The target is an RNA-binding S4 domain-containing protein from Actinomycetes, and the sequence used here may be just one domain of it.

Target sequence: MTAPAEADSAPVRIDVWVWAVRLVKTRTLAGEACKAGHVKLNGQAVKPSQTVVPGDRVRVWVEHREHDVEVVRTIRKRVGAAVAATCYIDHSPPPPPKEILLSMPRRDRGTGRPTKKERREIDRLQGRR

The site consists mainly of loops and neighbouring strands, and the binder is a nanobody of 119 residues.

Starting nanobody: EVQLVESGGGVVQPGGSLRLSCAASGSISSNFHMAWYRQAPGKQRELVALITSSGRIHSADSVKGRFTISRVNAKDTVYLQMNSLRPEDTALYYCYMRDLSSRPQPTYWGQGTLVTVSS

Numbering runs sequentially along each chain, with no antibody scheme. At the start, the nanobody's CDR3 meets target L41, N42, Q44 and the stretch from Q50 to D56. CDR1 touches target G55, while CDR2 reaches from target P54 to E70.

Nothing here has been measured: the structures and all effects on binding are a model's predictions. Each variant makes one swap in the baseline, the best design so far.

## Position 96

Binder Y96, in CDR3, rests against target V53 and hydrogen-bonds to the backbone of P54. What happens when Y96→F removes its hydroxyl?

Predicted affinity is higher, and F96 joins the baseline. The ring keeps V53 without the hydrogen bond, and binder L100 gains a backbone hydrogen bond to target Q44. Nonpolar contact with the valine seems to matter more than the hydroxyl.

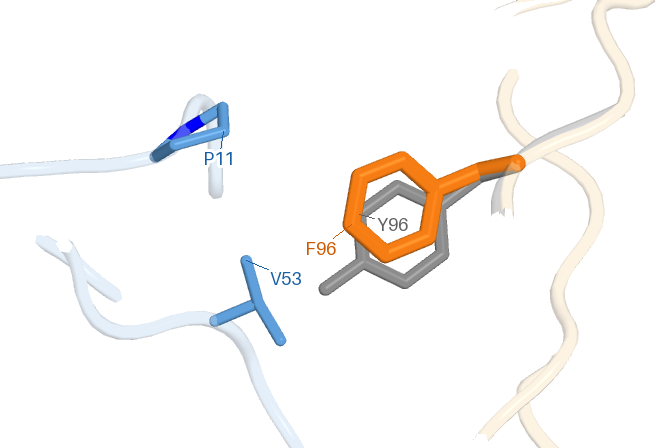
Y96→F near target P11 and V53, with the old side chain overlaid in gray, the new one in orange and target residues in blue. Each close-up shows one of several predicted models, with close polar atoms joined by dashes; the text goes by what most predictions agree on, which may be fewer bonds.

## Position 52

In CDR2, binder T52 lies against target G55. How does T52→P fare?

It comes out behind in the prediction, so T52 stays. Proline loses G55 and only grazes target E70, while binder framework residue Q44 loses target A5. Proline's constrained backbone may shift how CDR2 sits.

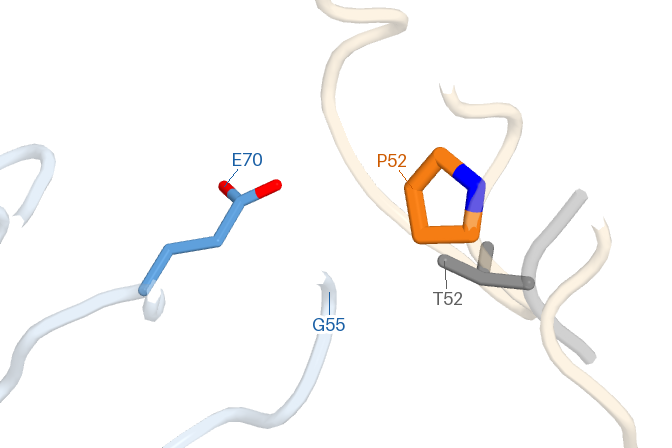
T52→P beside target G55 and E70.

## Position 98

Binder R98, in CDR3, hydrogen-bonds to target T51, including its backbone, and forms a salt bridge with target D56. What does R98→P do?

The modelled interaction gets much weaker, and the swap is dropped. The model cannot place this variant reliably. Proline has neither a charge nor a hydrogen-bond donor, which probably leaves both partners unserved.

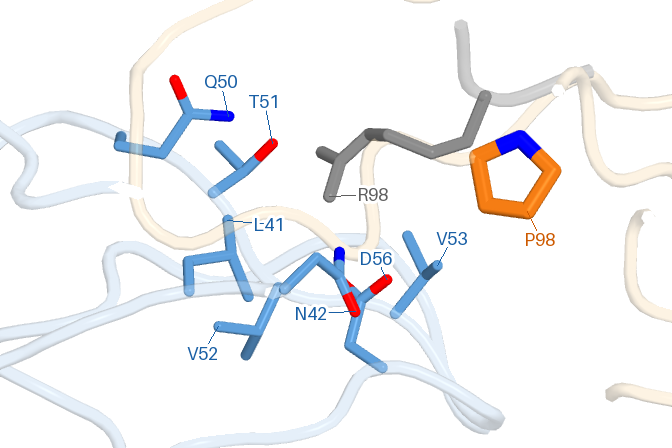
R98→P overlaid on the baseline pose, near target T51, V53 and D56.

## Position 105

Binder Q105, in CDR3, nestles against target L41 and Q44 and hydrogen-bonds to N42, Q44 and the L41 backbone. Its own backbone bonds to target Q50. What follows from Q105→I?

Predicted affinity is far lower, and Q105 remains. No dependable binding arrangement emerges, plausibly because a branched hydrocarbon cannot replace the amide's hydrogen bonds.

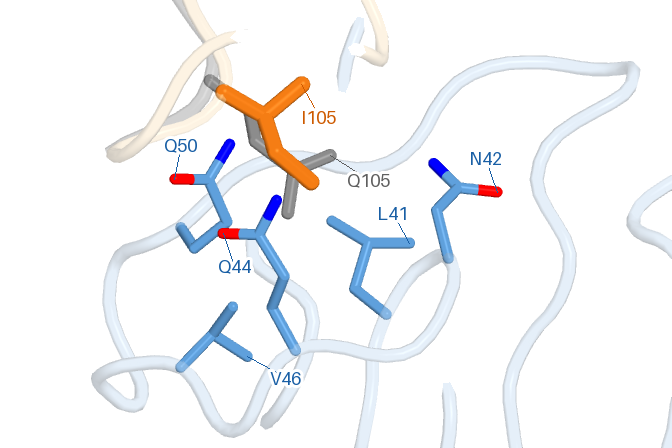
Q105→I among target L41, N42, Q44 and Q50.

## Position 58

Binder H58, in CDR2, touches target G55 and E70 and hydrogen-bonds to the latter. Does the larger ring of H58→W make a difference?

The prediction is essentially level, so the baseline keeps H58. Tryptophan merely brushes target V72, and binder Q44 loses target A5. The histidine's contacts therefore appear dispensable.

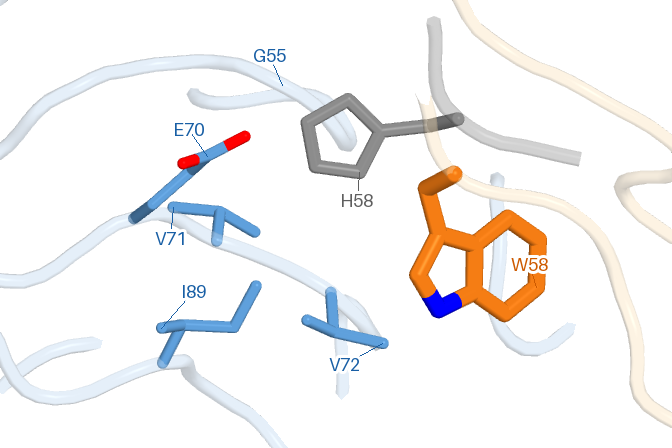
H58→W with target G55, E70 and V72.

## Position 107

Binder T107, in CDR3, has no consistent contact with the target. What comes of T107→E?

The modelled interaction gets stronger, and E107 is carried forward. Glutamate touches target P11 and T51 and hydrogen-bonds to T51, although binder Q44 loses target A5. Its longer reach probably brings a hydrogen-bond acceptor within range of the target.

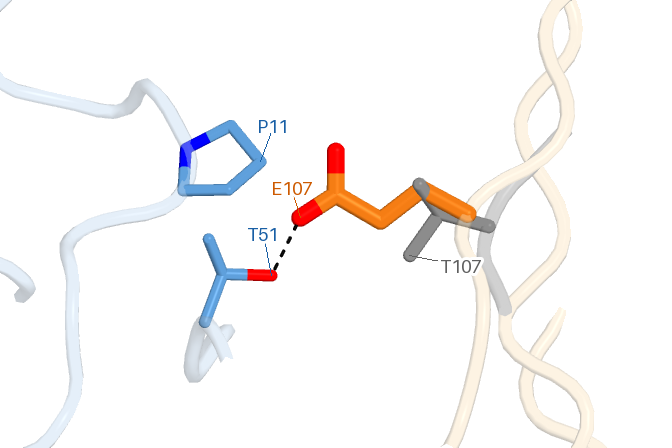
T107→E beside target P11 and T51.

## Position 100

Binder L100, in CDR3, leans on target N42, and its backbone hydrogen-bonds to target Q44. How does the site respond to L100→Y?

This variant falls far behind in the prediction and is set aside. Its placement is too uncertain to show new contacts, but the rigid aromatic ring may fit poorly where leucine sits.

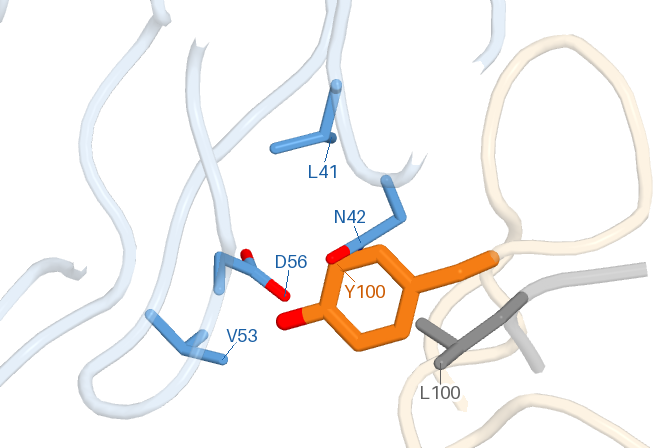
L100→Y overlaid on the baseline pose, near target L41, N42 and D56.

## Position 100 again

Methionine is nonpolar like leucine, but unbranched and more flexible. What if L100→M puts it against target N42?

Predicted affinity is much lower, so leucine stays. Again the model finds no trustworthy arrangement. Hydrophobicity alone seems insufficient, which points to leucine's particular shape.

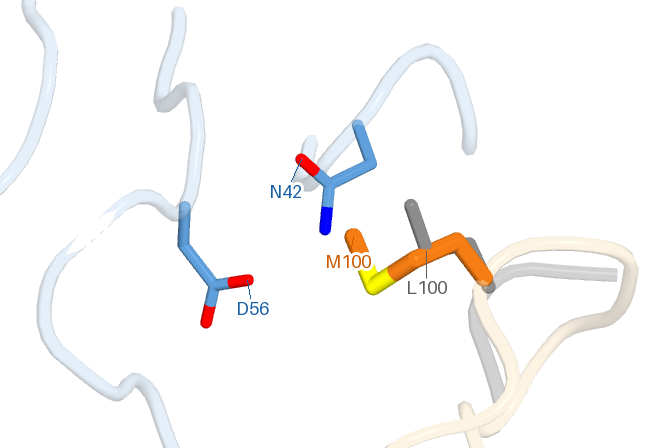
L100→M overlaid on the baseline pose, with target N42 and D56.

## Position 56

Binder R56, in CDR2, lies against target E70 and forms a salt bridge with it. What is the effect of R56→S?

The modelled interaction hardly changes, and R56 is retained. Serine makes no lasting target contact. The salt bridge may contribute little overall, as often happens when water competes for both charges.

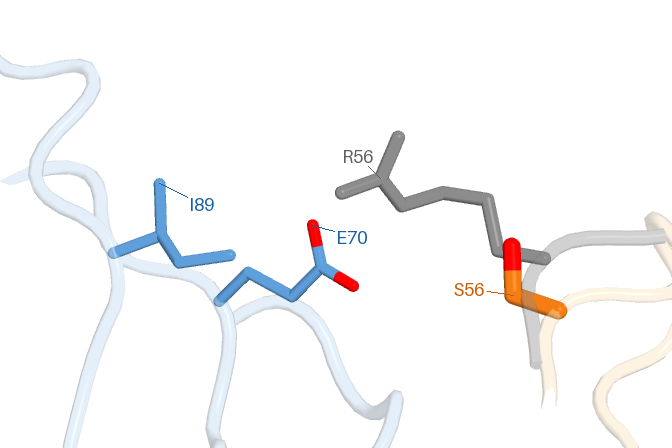
R56→S near target E70 and I89.

## Position 104

In the baseline, CDR3 residue P104 only skims target Q50. Where does P104→H lead?

It comes out far behind in the prediction, and proline stays. Binder H104 makes a backbone hydrogen bond to target Q50, while binder Q105 loses its own. That exchange does not explain so large a drop; perhaps proline's rigidity holds the loop in shape.

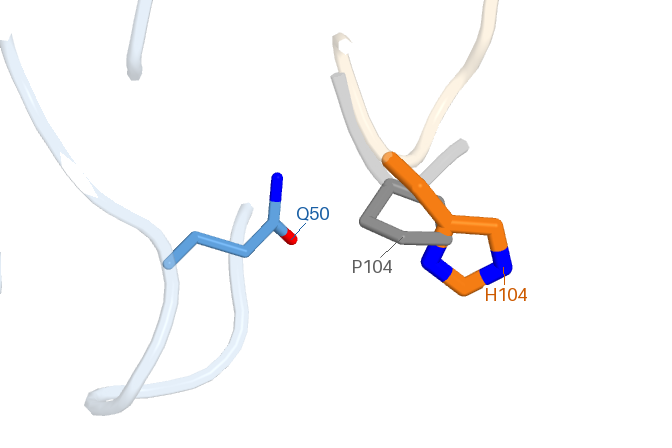
P104→H next to target Q50.

## Position 50

Binder L50, in CDR2, sits against target P54. What happens when L50→D introduces a charge there?

The modelled interaction becomes far weaker, leaving the baseline unchanged. The variant has no reliable docked position. A likely reason is the cost of stripping water from a carboxylate beside a nonpolar proline ring.

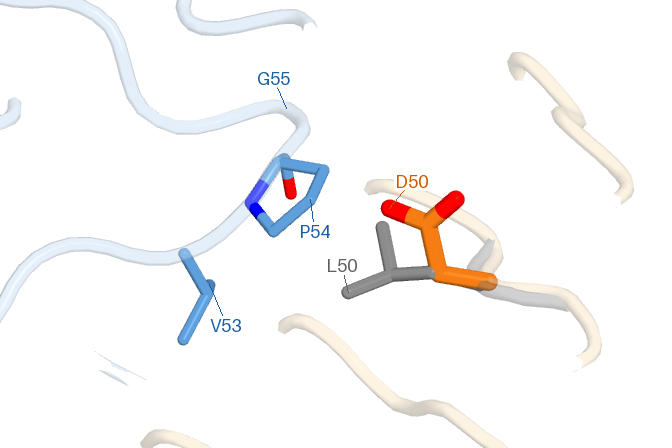
L50→D overlaid on the baseline pose, by target V53, P54 and G55.

## Position 98 again

Binder R98 still hydrogen-bonds to target T51 and pairs with target D56. How does R98→K, another positive side chain, compare?

Lysine comes out ahead in the prediction and enters the baseline. It keeps the salt bridge and the bond to the T51 backbone, loses the other T51 bond, and settles against D56. Binder Q44 now touches target E6, and binder P104 closes on target Q50, taking over the backbone bond from binder Q105. Binder E107 loses target P11. The smaller charged group may let the interface seat more comfortably.

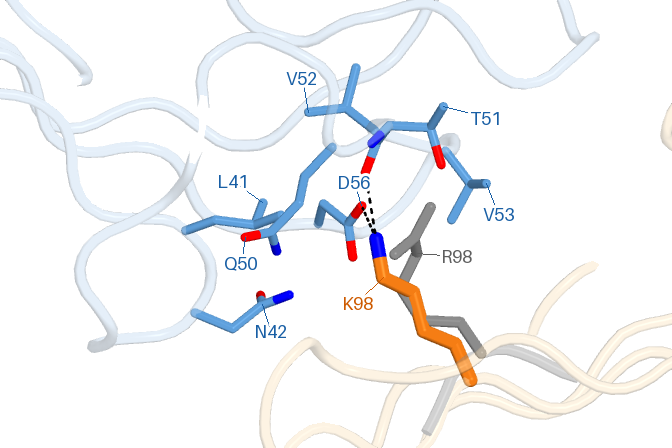
R98→K among target Q50, T51, V53 and D56.

## Back to position 100

Binder L100 still contacts target N42 and bonds through its backbone to target Q44. What does a polar amide do here, in L100→Q?

Predicted affinity is far lower, and the swap is discarded. Yet glutamine keeps both contacts and adds a hydrogen bond to N42, so the contacts do not account for the result. Taken with tyrosine and methionine, it suggests a need for leucine's compact, branched, nonpolar form.

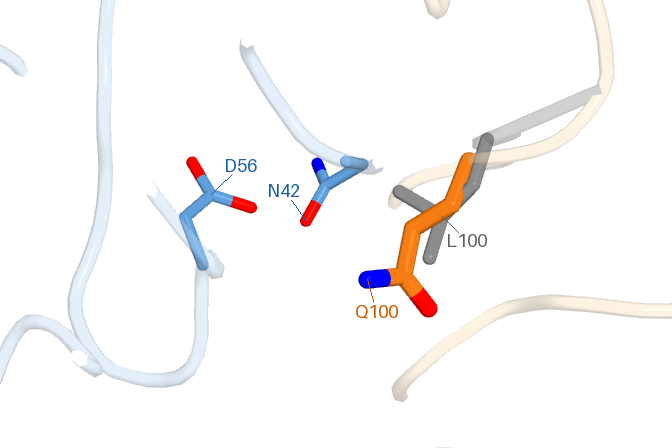
L100→Q beside target N42 and D56.

## Position 105 again

Binder Q105 continues to hydrogen-bond with target L41, N42 and Q44. What changes when Q105→Y replaces its amide with a phenol?

The modelled interaction gets much weaker, so glutamine is kept. The model settles on no convincing complex. Like isoleucine, tyrosine probably cannot reproduce the amide's arrangement of donor and acceptor.

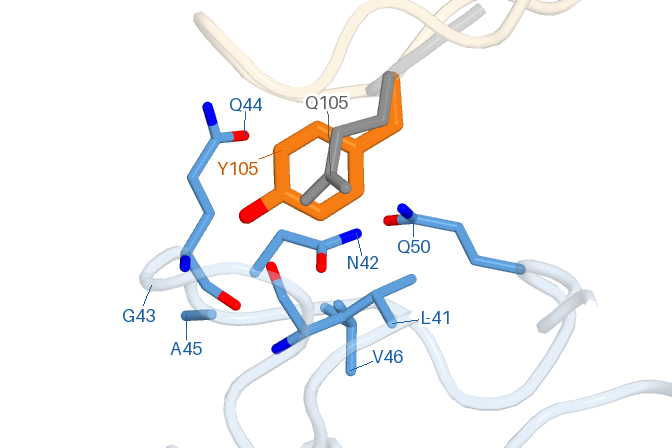
Q105→Y overlaid on the baseline pose, near target L41, N42 and Q44.

## Position 107 again

Binder E107 now hydrogen-bonds to target T51. Does shortening it with E107→D matter?

Predicted affinity is about the same, and E107 stays. Aspartate also bonds to T51. The backbone bond to target Q50 passes from binder P104 back to Q105, and binder Q44 loses target E6. Either carboxylate appears able to serve T51.

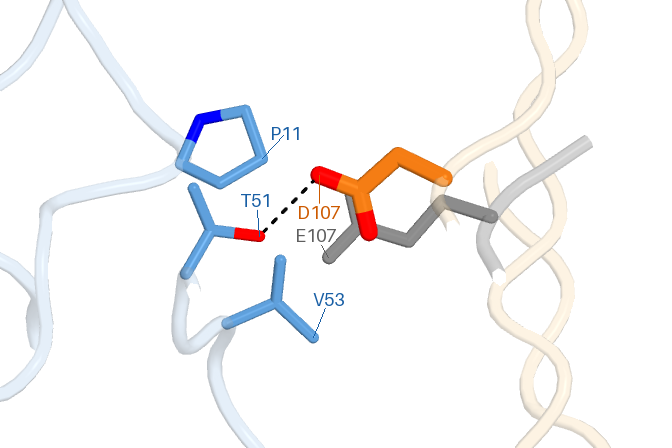
E107→D with target P11, T51 and V53.

## Position 96 again

The ring of binder F96 rests on target V53. What is the result of F96→D?

The variant lands far behind in the prediction, and F96 remains. No credible placement is found. Unlike tyrosine or phenylalanine, aspartate is small and charged, so it presumably makes a poor partner for valine.

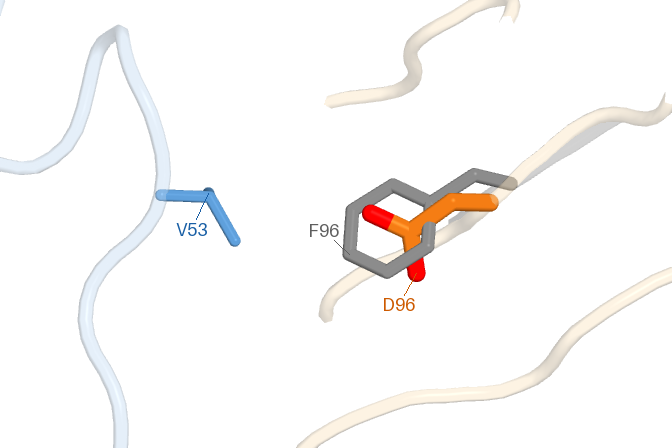
F96→D overlaid on the baseline pose, beside target V53.

## Position 52 again

Binder T52 still touches target G55. What about T52→I, which keeps the branching but removes the hydroxyl?

The two are roughly tied in the prediction, so T52 is retained. Isoleucine keeps G55. Binder Y37, Q105 and E107 gain contacts with target S9, Q50 and P11 respectively, while binder R56 eases off target E70 and binder H58 off P54 and G55. These shifts may cancel out. The position seems to tolerate a nonpolar side chain better than proline's constraint.

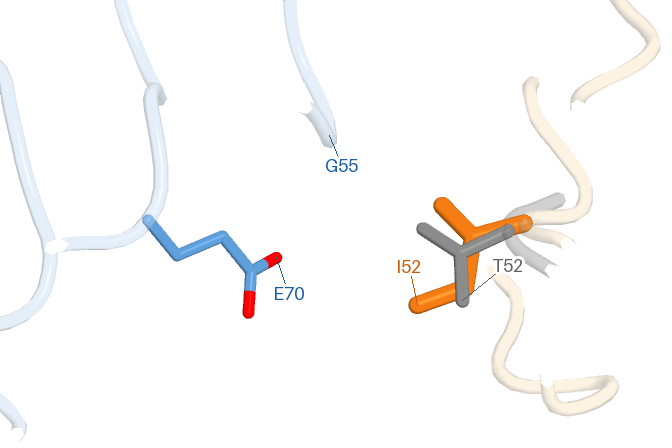
T52→I near target G55 and E70.

## The design and its target

The best design overall carries Y96→F, R98→K and T107→E. Its predicted affinity is far higher than that of the starting nanobody, though the model is only moderately confident of the interface.

Final nanobody: EVQLVESGGGVVQPGGSLRLSCAASGSISSNFHMAWYRQAPGKQRELVALITSSGRIHSADSVKGRFTISRVNAKDTVYLQMNSLRPEDTALYYCFMKDLSSRPQPEYWGQGTLVTVSS

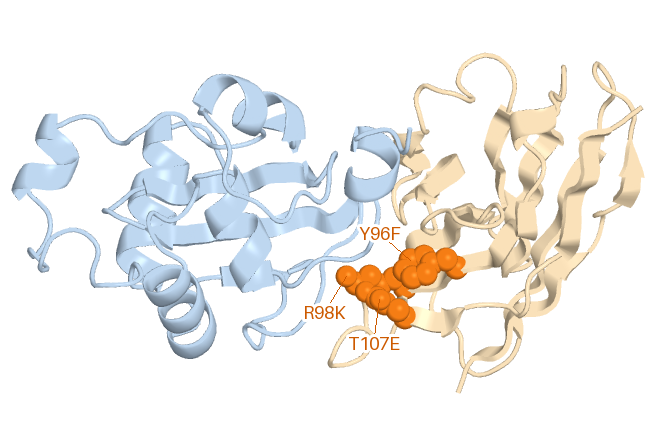
The whole complex, with the target in pale blue, the binder in pale orange and the side chains from Y96→F, R98→K and T107→E as orange spheres.

What, then, does this target want from a binder? The predictions favor an interface carried mainly by CDR3. They prefer phenylalanine at 96 against target V53, and a positive charge at 98 for target D56, with lysine ahead of arginine. They also favor leucine at 100 against target N42, proline at 104, glutamine at 105 for target L41, N42 and Q44, and either acidic residue at 107 for target T51.

In CDR2, they favor leucine over aspartate at 50, against target P54, whereas binder positions 52, 56 and 58 each accept a substitute with little predicted change. The swaps to avoid, by these predictions, are aspartate at the nonpolar contacts 50 and 96, proline at 52 or 98, histidine at 104, and replacements for L100 or Q105, even ones that look conservative or add a hydrogen bond.